# Fitting a nanobody to a greasy patch with a charged rim

A helix that exposes leucine, methionine and isoleucine offers a binder something to bury. On the UPF0102 protein OSCT_0607 from Chloroflexota, that surface lies among arginines, acidic side chains and polar loops. A binder has to cover the greasy part without stripping water from charges it cannot pair.

The target sequence: MPSPRRSLGDFGEAAAHAYLLRQGYRILARNWRCSRGELDLVAQDGDQIVFVEVRTRRSSGPISPEESITPTKRQRLLRLAMIYLDQSDLPSTSACRIDLIAVEVDRQGRVARLDHLISAVEEE

The starting binder, a nanobody (VHH) of 116 residues: QLQLVESGGGLVQAGGSMRLSCAASGTISRAVVGWHRQAPGKQRELVAKIYGDVEIEDDSVKGRFTISRDNTKNTVYLQMNSLKVEDTAVYYCAASLGVLRQRSYWGQGTQVTVSS

Co-folded model of the target and the binder:
């Protein structure tokens, strides 16, 4: 189990953050917020800006994390990405993508599995 | 290929109002559409942009300019109020077919001249 003061979601986000650092990403923001909502992680993979949605579940659930990205959530993520890019000093030609990281936590509160789904959220 | 045609520019007195229109040749309901301006001797700068229900105006025009969209007409508008001489510029409509910024389309521009 994670510590009593740490939600499952917070644990999953920390695991995703650590994973991205190990993969050589630069972390630009964690839990970035604006009036329209929040982004879990914003990272940089070389010249590409990567918005990362993190989904965390316990091992007893067989549900695929990518099935939790509804059309409504997709549009919300795209709107938040646009707001983030507008407020940043990044070049206007910066390439961007939206990834999903699915974190599975076992009964002992450890990361049992982490799947990184590159470009999991696409524009229509 | 998306085509954009601006209209509505011209001469206006300081303190006056003007509305620019940007008509698109195709659907823009999922596009990021914006207005940019370029004053003589200056770099082109963003004025305002719209995506879905998100509207962003540059700080220099906030409270005076409003961007809006009519998806049934594939048209984006820039309502300009309390115009100042420094708003004099060529105004360009630009559209990207998504937030993840693959390609931008630009109009030919429309001149706005604000006289004192």
């Amino acid at each position: 189990m994670p510590s009593p003061r740490r939600s499952l979601g917070d644990f999953g986000e920390a695991a995703a953050h650590a994973y991205l650092l190990r993969q050589g990403y630069r972390i630009l923001a964690r839990n970035w917020r604006c009036s329209r909502g929040e982004l879990d992680l914003v990272a940089q993979d070389g010249d590409q800006i990567v918005f990362v949605e993190v989904r965390t579940r316990r091992s007893s659930g067989p549900i695929s994390p990518e099935e939790s990205i509804t059309p409504t959530k997709r549009q919300r993520l795209l709107r938040l990405a646009m707001i983030y890019l507008d407020q940043s000093d990044l070049p206007s030609t910066s390439a961007c993508r939206i990834d999903l990281i699915a974190v599975e936590v076992d009964r002992q509160g450890r990361v049992a599995r982490l799947d990184h789904l590159i470009s999991a959220v696409e524009e229509e | 290929q998306l085509q954009l045609v601006e209209s509505g520019g011209g001469l206006v007195q300081a303190g006056g109002s003007m509305r620019l229109s940007c008509a698109a040749s195709g659907t823009i309901s999922r596009a990021v559409v914006g207005w940019h301006r370029q004053a003589p001797g200056k770099q082109r700068e963003l004025v305002a942009k719209i995506y879905g229900d998100v509207e962003i105006e540059d700080d220099s025009v906030k409270g005076r300019f409003t961007i809006s969209r009519d998806n049934t007409k594939n048209t984006v508008y820039l309502q300009m109020n309390s115009l100042k001489v420094e708003d004099t510029a060529v105004y360009y409509c630009a559209a990207s077919l998504g937030v993840l910024r693959q390609r931008s389309y630009w109009g030919q521009g429309t001149q706005v001249t604000v006289s004192s």

Residues are numbered sequentially along each chain, not by an antibody scheme. All structures and effects of sequence changes here are inferred from computation, not measured. Each candidate is made from, and compared with, the parent, meaning the best design so far.

## 1. Position 98

Q: How does a candidate with serine in place of Gly98 fare against the parent?

A: It is predicted to fare about equally. In the binder's CDR3 loop, Gly98 grazes target Glu123, and serine makes a hydrogen bond to it. Binder Val99 meanwhile loses its packing against target Leu78 and Ala81, so gains and losses may cancel. The parent stays.

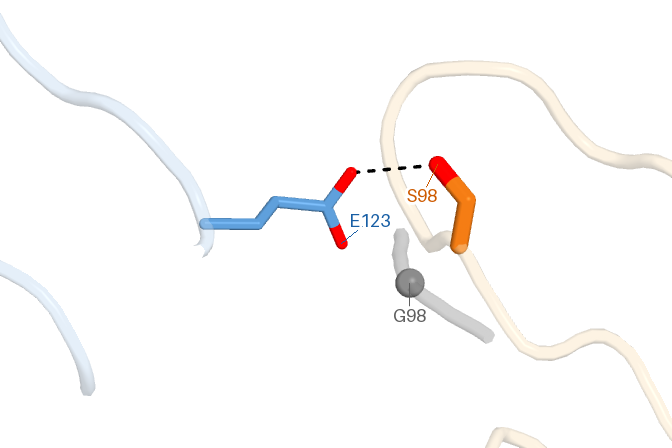
Serine in place of Gly98 near target Glu123, with the old residue gray, the new one orange and the target blue. Dashes in these pictures mark polar contacts in a single prediction; some don't hold up in repeat predictions, and the text doesn't count them.

## 2. Positions 51 and 97

Q: Does the nanobody bind better with tryptophan in place of Tyr51 and isoleucine in place of Leu97?

A: No, predicted binding is far worse. Tyr51, in CDR2, hydrogen-bonds to target Gln75 and lies against Leu78, Arg79 and Met82 on the same helix, while binder Leu97 has no lasting contact. The candidate cannot be placed reliably. Losing the tyrosine is the likelier cause, though unproven, and neither replacement is kept.

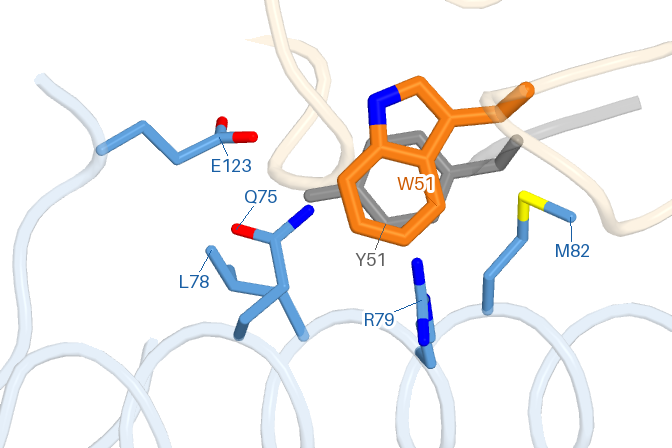
Tryptophan in place of Tyr51, with target Gln75, Leu78, Arg79 and Met82.

## 3. Position 99

Q: True or false: leucine in place of Val99 weakens binding.

A: True, predicted binding weakens. Like valine, leucine touches target Leu78, Ala81 and Met82 and makes a backbone hydrogen bond to Glu123. Its binder neighbour Leu100 loses contact with target Ile98, suggesting that the extra bulk nudges the loop. Valine stays.

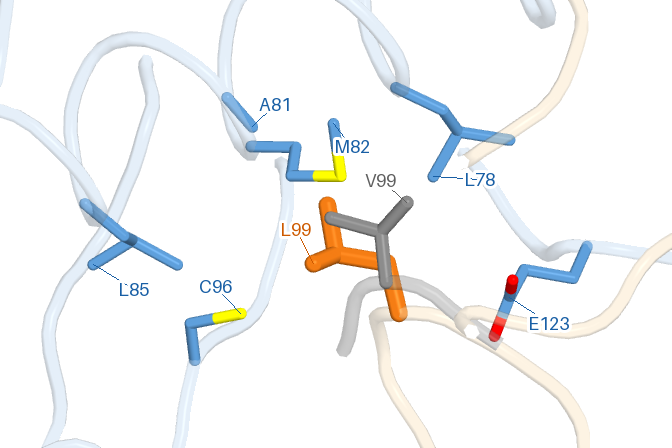
Leucine in place of Val99, with target Leu78, Ala81, Met82 and Glu123.

## 4. Positions 30 and 99

Q: How do lysine in place of Arg30 and isoleucine in place of Val99 change affinity?

A: They are predicted to lower it. In CDR1, lysine loses arginine's faint contacts with target Gln75 and Glu124. Isoleucine keeps target Leu78 and Met82 but gives up Ala81. Either could be responsible, and the parent stands.

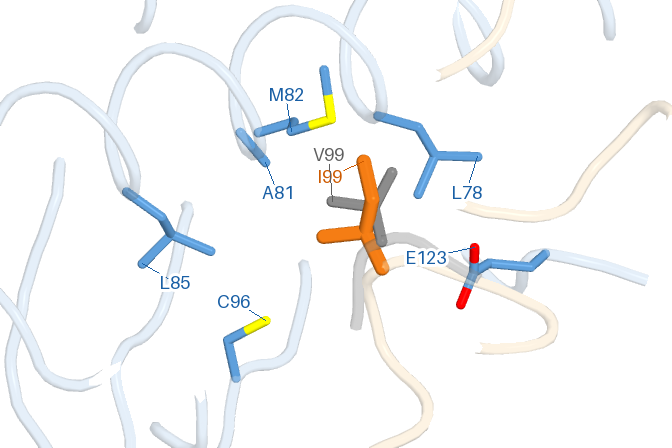
Isoleucine in place of Val99, with target Leu78, Ala81 and Met82.

## 5. Positions 100 and 101

Q: Do lysines in place of Leu100 and Arg101 raise, lower or preserve binding?

A: They sharply lower predicted binding. Leu100 nestles against target Leu78, Cys96, Ile98 and Glu123, whereas Arg101 only brushes that glutamate. No dependable complex emerges, plausibly because a charge is costly in leucine's largely nonpolar seat. Both are dropped.

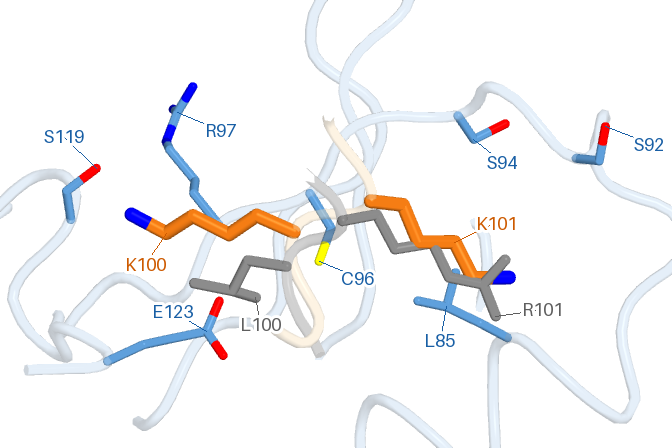
Lysines in place of Leu100 and Arg101, with target Leu85, Cys96, Arg97 and Glu123.

## 6. Position 52

Q: How does aspartate in place of Gly52 fare against the parent?

A: It is predicted to fare better. Glycine hardly reaches target Arg79. Aspartate rests against that arginine, forms a salt bridge with it and hydrogen-bonds to target Gln75. Pairing these polar groups on the helix probably explains the gain, and Asp52 joins the parent.

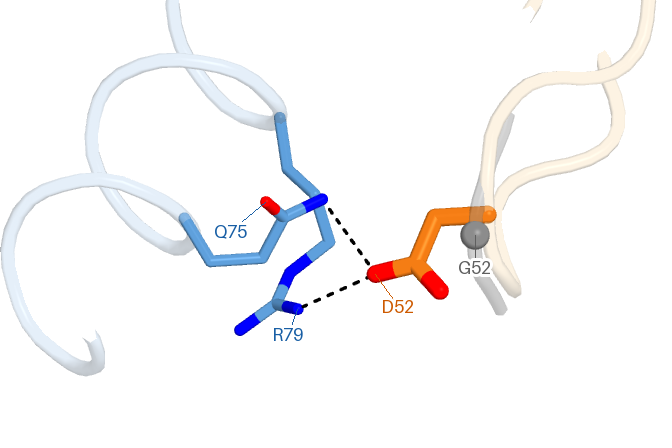
Aspartate in place of Gly52, with target Gln75 and Arg79.

## 7. Positions 49 and 54

Q: Is binding better with histidine in place of Lys49 and glutamine in place of Val54?

A: No, it is computed to be far worse. Lys49 forms a salt bridge with target Asp86, and Val54 fits against target Arg36, Arg79, Met82 and Ile83. The candidate has no trustworthy binding position, perhaps because it sacrifices a charge pair and a nonpolar contact together. The parent is unchanged.

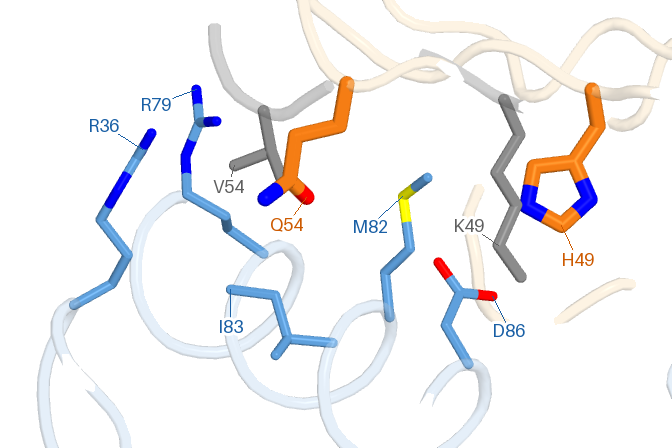
Glutamine in place of Val54 and histidine in place of Lys49, with target Arg79, Met82, Ile83 and Asp86.

## 8. Position 99

Q: True or false: isoleucine in place of Val99, on its own, weakens binding.

A: True, and the predicted loss is large. Isoleucine again lacks valine's contact with target Ala81, and binder Lys49 comes away from target Met82. These modest changes do not fully explain the drop, but both larger side chains tried here do worse, which suggests a tight space. Valine remains.

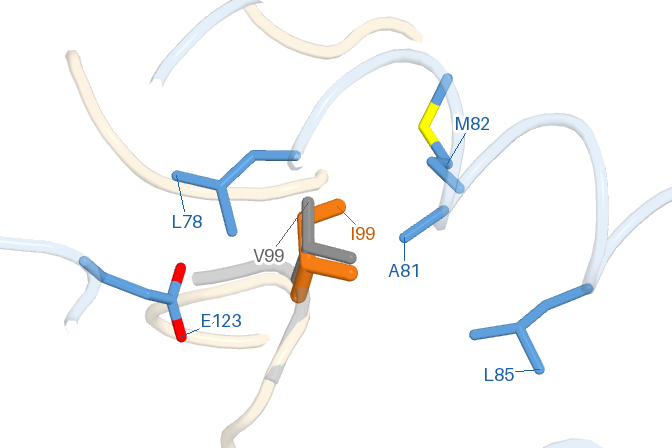
Isoleucine in place of Val99, with target Leu78, Ala81, Met82 and Leu85.

## 9. Positions 98 and 100

Q: What do tyrosine in place of Gly98 and valine in place of Leu100 do to affinity?

A: They are expected to lower it greatly. Tyrosine reaches target Cys96, but the shorter valine loses target Leu78, Cys96, Arg97 and Ile98. The binder shifts, breaking its salt bridge to target Asp86 and the hydrogen bond from its Tyr51 to target Gln75. Neither replacement survives.

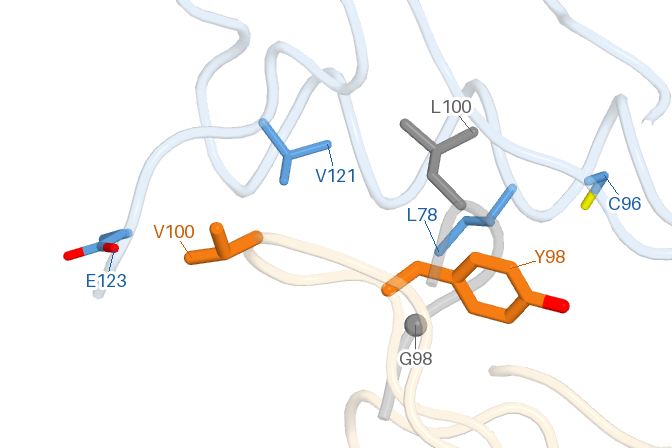
Valine in place of Leu100 and tyrosine in place of Gly98 near target Leu78, Cys96 and Glu123, with the old binder laid onto the new pose.

## 10. Positions 51 and 101

Q: Do glutamate in place of Tyr51 and tryptophan in place of Arg101 raise, lower or preserve binding?

A: They lower predicted binding steeply. Arg101 only skims target Glu123 and Glu124, while Tyr51 has a broad footing on the helix that glutamate probably cannot match. With no reliable structure for the candidate, the blame is uncertain. The parent holds.

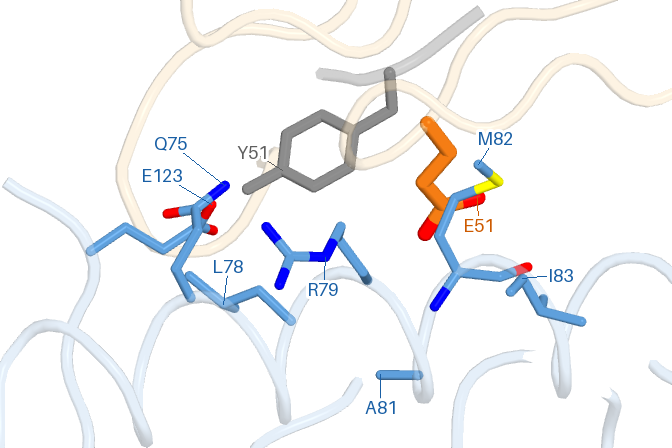
Glutamate in place of Tyr51, laid onto the earlier design's pose, with target Gln75, Leu78, Arg79 and Met82.

## 11. Positions 30 and 102

Q: How does the binder fare with lysine in place of Arg30 and proline in place of Gln102?

A: It fares better in the prediction. Lysine keeps the salt bridge that Arg30 makes to target Glu124 in this parent, though with less packing. Proline trades glutamine's contact with target Ala95 for light touches on Ser92 and Ser94. The contacts do not explain the gain, but both replacements carry forward.

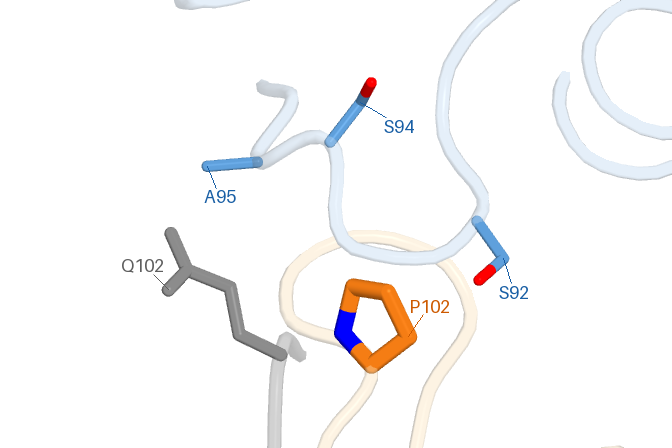
Proline in place of Gln102, with target Ser92, Ser94 and Ala95.

## 12. Position 49

Q: Does histidine in place of Lys49, alone, improve binding?

A: No, modelled binding is worse. Histidine still sits against target Met82 and Asp86, but the salt bridge becomes a hydrogen bond. A mostly neutral ring is probably a poorer partner for aspartate, and lysine stays.

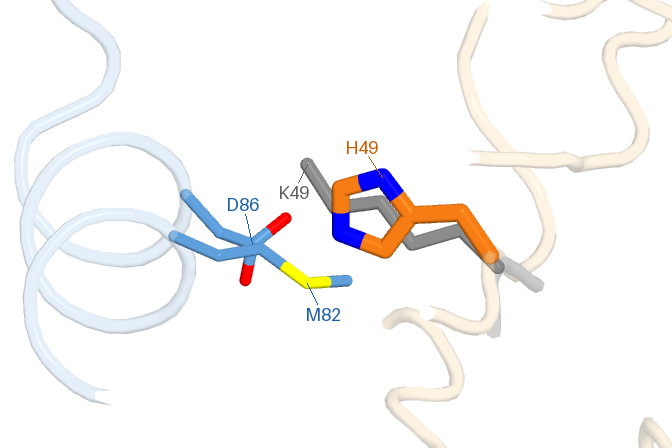
Histidine in place of Lys49, with target Met82 and Asp86.

## 13. Position 102

Q: True or false: tryptophan in place of Pro102 weakens binding.

A: True, it is predicted to become much weaker. Tryptophan presses against target Ser92 and Thr93 and hydrogen-bonds to the Ser94 backbone, more than proline manages. Yet binder Lys30 loses its salt bridge to target Glu124, so fitting the large ring may cost something elsewhere. It is not kept.

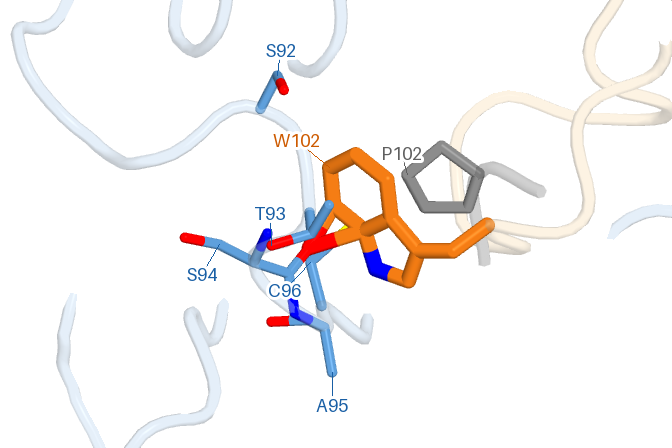
Tryptophan in place of Pro102, with target Ser92, Thr93 and Ser94.

## 14. Positions 56 and 98

Q: How do tyrosines in place of Ile56 and Gly98 change affinity?

A: Computed affinity falls a long way. Ile56 covers target Met82 and Asp86, whereas Tyr56 finds no stable contact. Tyr98 leans on target Glu123, but binder Lys30, Lys49 and Asp52 each lose an interaction. Either ring could be too bulky, and both are dropped.

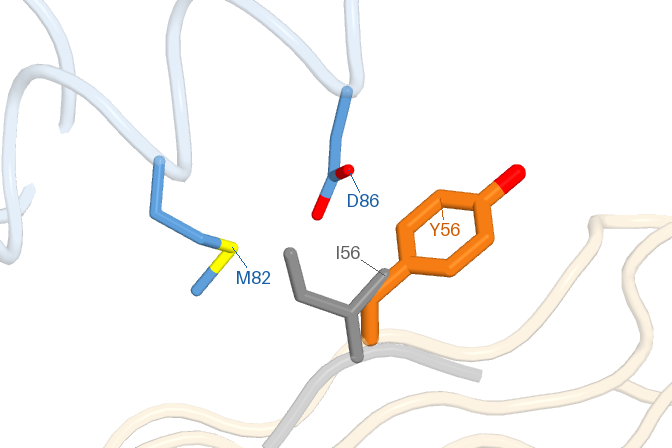
Tyrosine in place of Ile56, with target Met82 and Asp86.

## 15. Positions 102 and 104

Q: Do glutamine in place of Pro102 and valine in place of Ser104 raise, lower or preserve binding?

A: They raise predicted binding. The returning glutamine hydrogen-bonds to the backbone of target Thr93 and regains Ala95. Valine just grazes target Thr93, where serine had no regular partner. Glutamine makes the clearer contacts, but the credit cannot be divided. Both enter the parent.

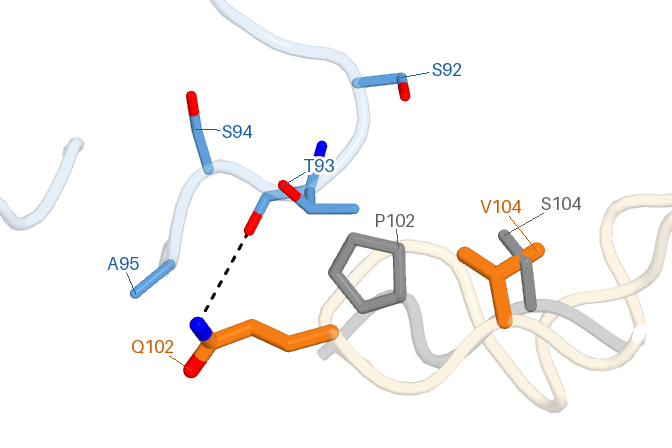
Glutamine in place of Pro102 and valine in place of Ser104, with target Ser92 through Ala95.

## 16. Position 96

Q: How does lysine in place of Ser96 compare with the parent?

A: It is predicted to do better. Serine has no consistent contact, while the longer lysine hydrogen-bonds to the backbone of target Ser92. Binder Gln102 also settles against target Thr93 and Ser94, suggesting a firmer grip on this loop. Lys96 is kept.

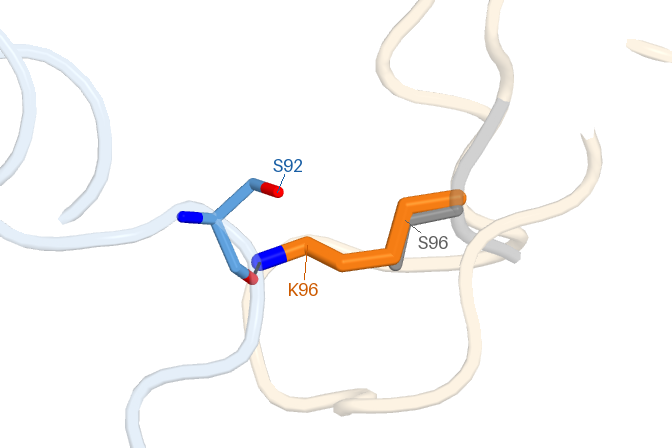
Lysine in place of Ser96, with target Ser92.

## 17. Positions 56 and 104

Q: Is binding better with tyrosine in place of Ile56 and leucine in place of Val104?

A: No, the prediction is far worse. Tyrosine keeps target Asp86 but loses Met82, and binder Lys49 no longer packs against that aspartate. Leucine, like valine, only brushes target Ser92 and Thr93. Suspicion falls on Tyr56, though it has not been tried alone. The parent stays.

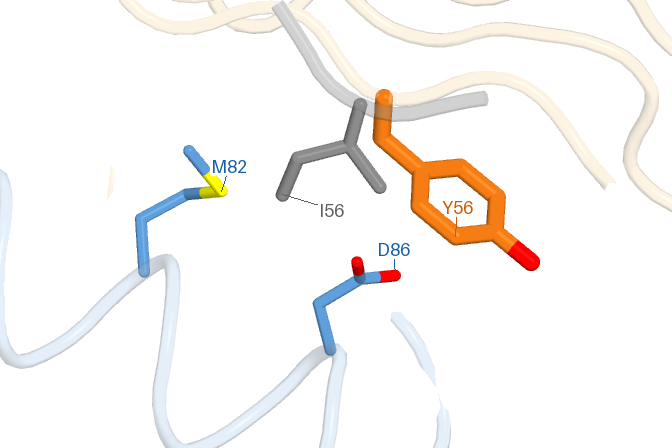
Tyrosine in place of Ile56, beside target Met82 and Asp86.

## 18. Position 54

Q: True or false: glycine in place of Val54 weakens binding.

A: True, by a wide predicted margin. Valine's contacts with target Arg79, Met82 and Ile83 vanish. The binder moves, and despite new salt bridges elsewhere, its Tyr51 loses target Gln75, Leu78 and Arg79. Valine appears to hold CDR2 in position on the helix, and it is retained.

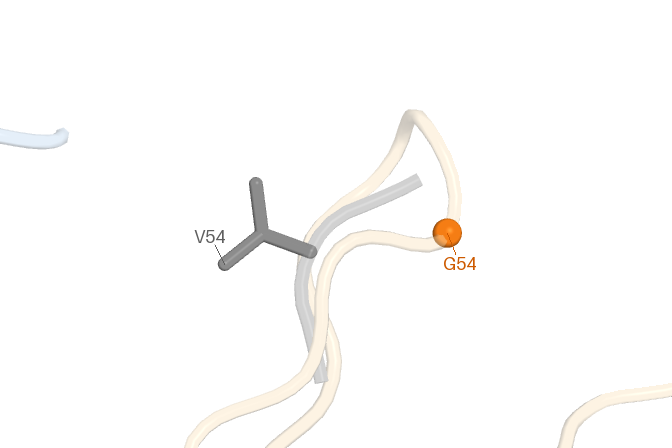
Glycine in place of Val54, with the old binder laid onto the new pose and no target residue near enough to draw.

## 19. Positions 98 and 102

Q: How do serine in place of Gly98 and proline in place of Gln102 change affinity?

A: They are expected to lower it. Serine again hydrogen-bonds to target Glu123, but proline loses the bond to the target Thr93 backbone and the packing against Ser94. Serine was about neutral earlier, so proline is the likelier cost in this parent, despite its part in an earlier gain. Neither is adopted.

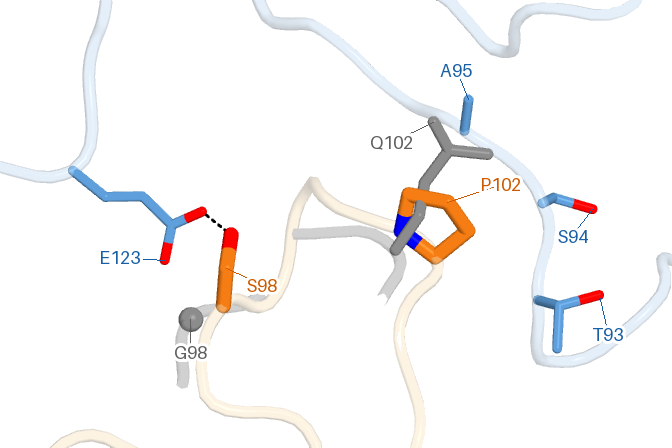
Proline in place of Gln102 and serine in place of Gly98, with target Thr93, Ser94, Ala95 and Glu123.

## The resulting design

Candidate 16 ranks best overall: QLQLVESGGGLVQAGGSMRLSCAASGTISKAVVGWHRQAPGKQRELVAKIYDDVEIEDDSVKGRFTISRDNTKNTVYLQMNSLKVEDTAVYYCAAKLGVLRQRVYWGQGTQVTVSS

It carries lysine in place of Arg30, aspartate in place of Gly52, lysine in place of Ser96 and valine in place of Ser104. It is predicted to bind far better than the start, with a confidently modelled interface. Only Asp52 and Lys96 show their benefit in isolation.

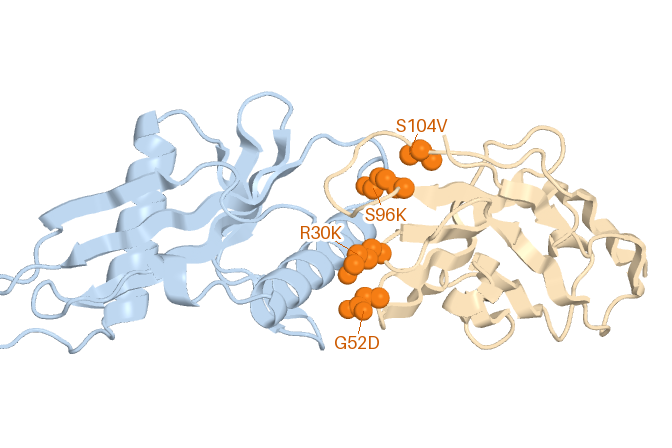
The final complex, with the target pale blue, the binder pale orange and side chains that differ from the start as orange spheres.

## What this target wants

The predictions favor closely fitted side chains over the target's Leu78, Met82 and Ile83. On the binder, that means tyrosine at 51, valines at 54 and 99, isoleucine at 56 and leucine at 100, with the backbone at 99 and 100 bonded to target Glu123.

Around this core they favor complementary charges: binder Asp52 and Asp53 for target Arg79, Asp53 also for target Arg36, Lys49 for target Asp86 and Lys30 for target Glu124. Long hydrogen-bond donors at binder positions 96 and 102 suit the backbone of target Ser92 and Thr93.

In the binder, the predictions argue against enlarging Val99, removing the Val54 side chain, exchanging Lys49 for histidine or putting tryptophan at 102. Replacing Tyr51, Ile56 or Leu100, or putting tyrosine at 98, also looks costly, though that evidence comes only from paired replacements.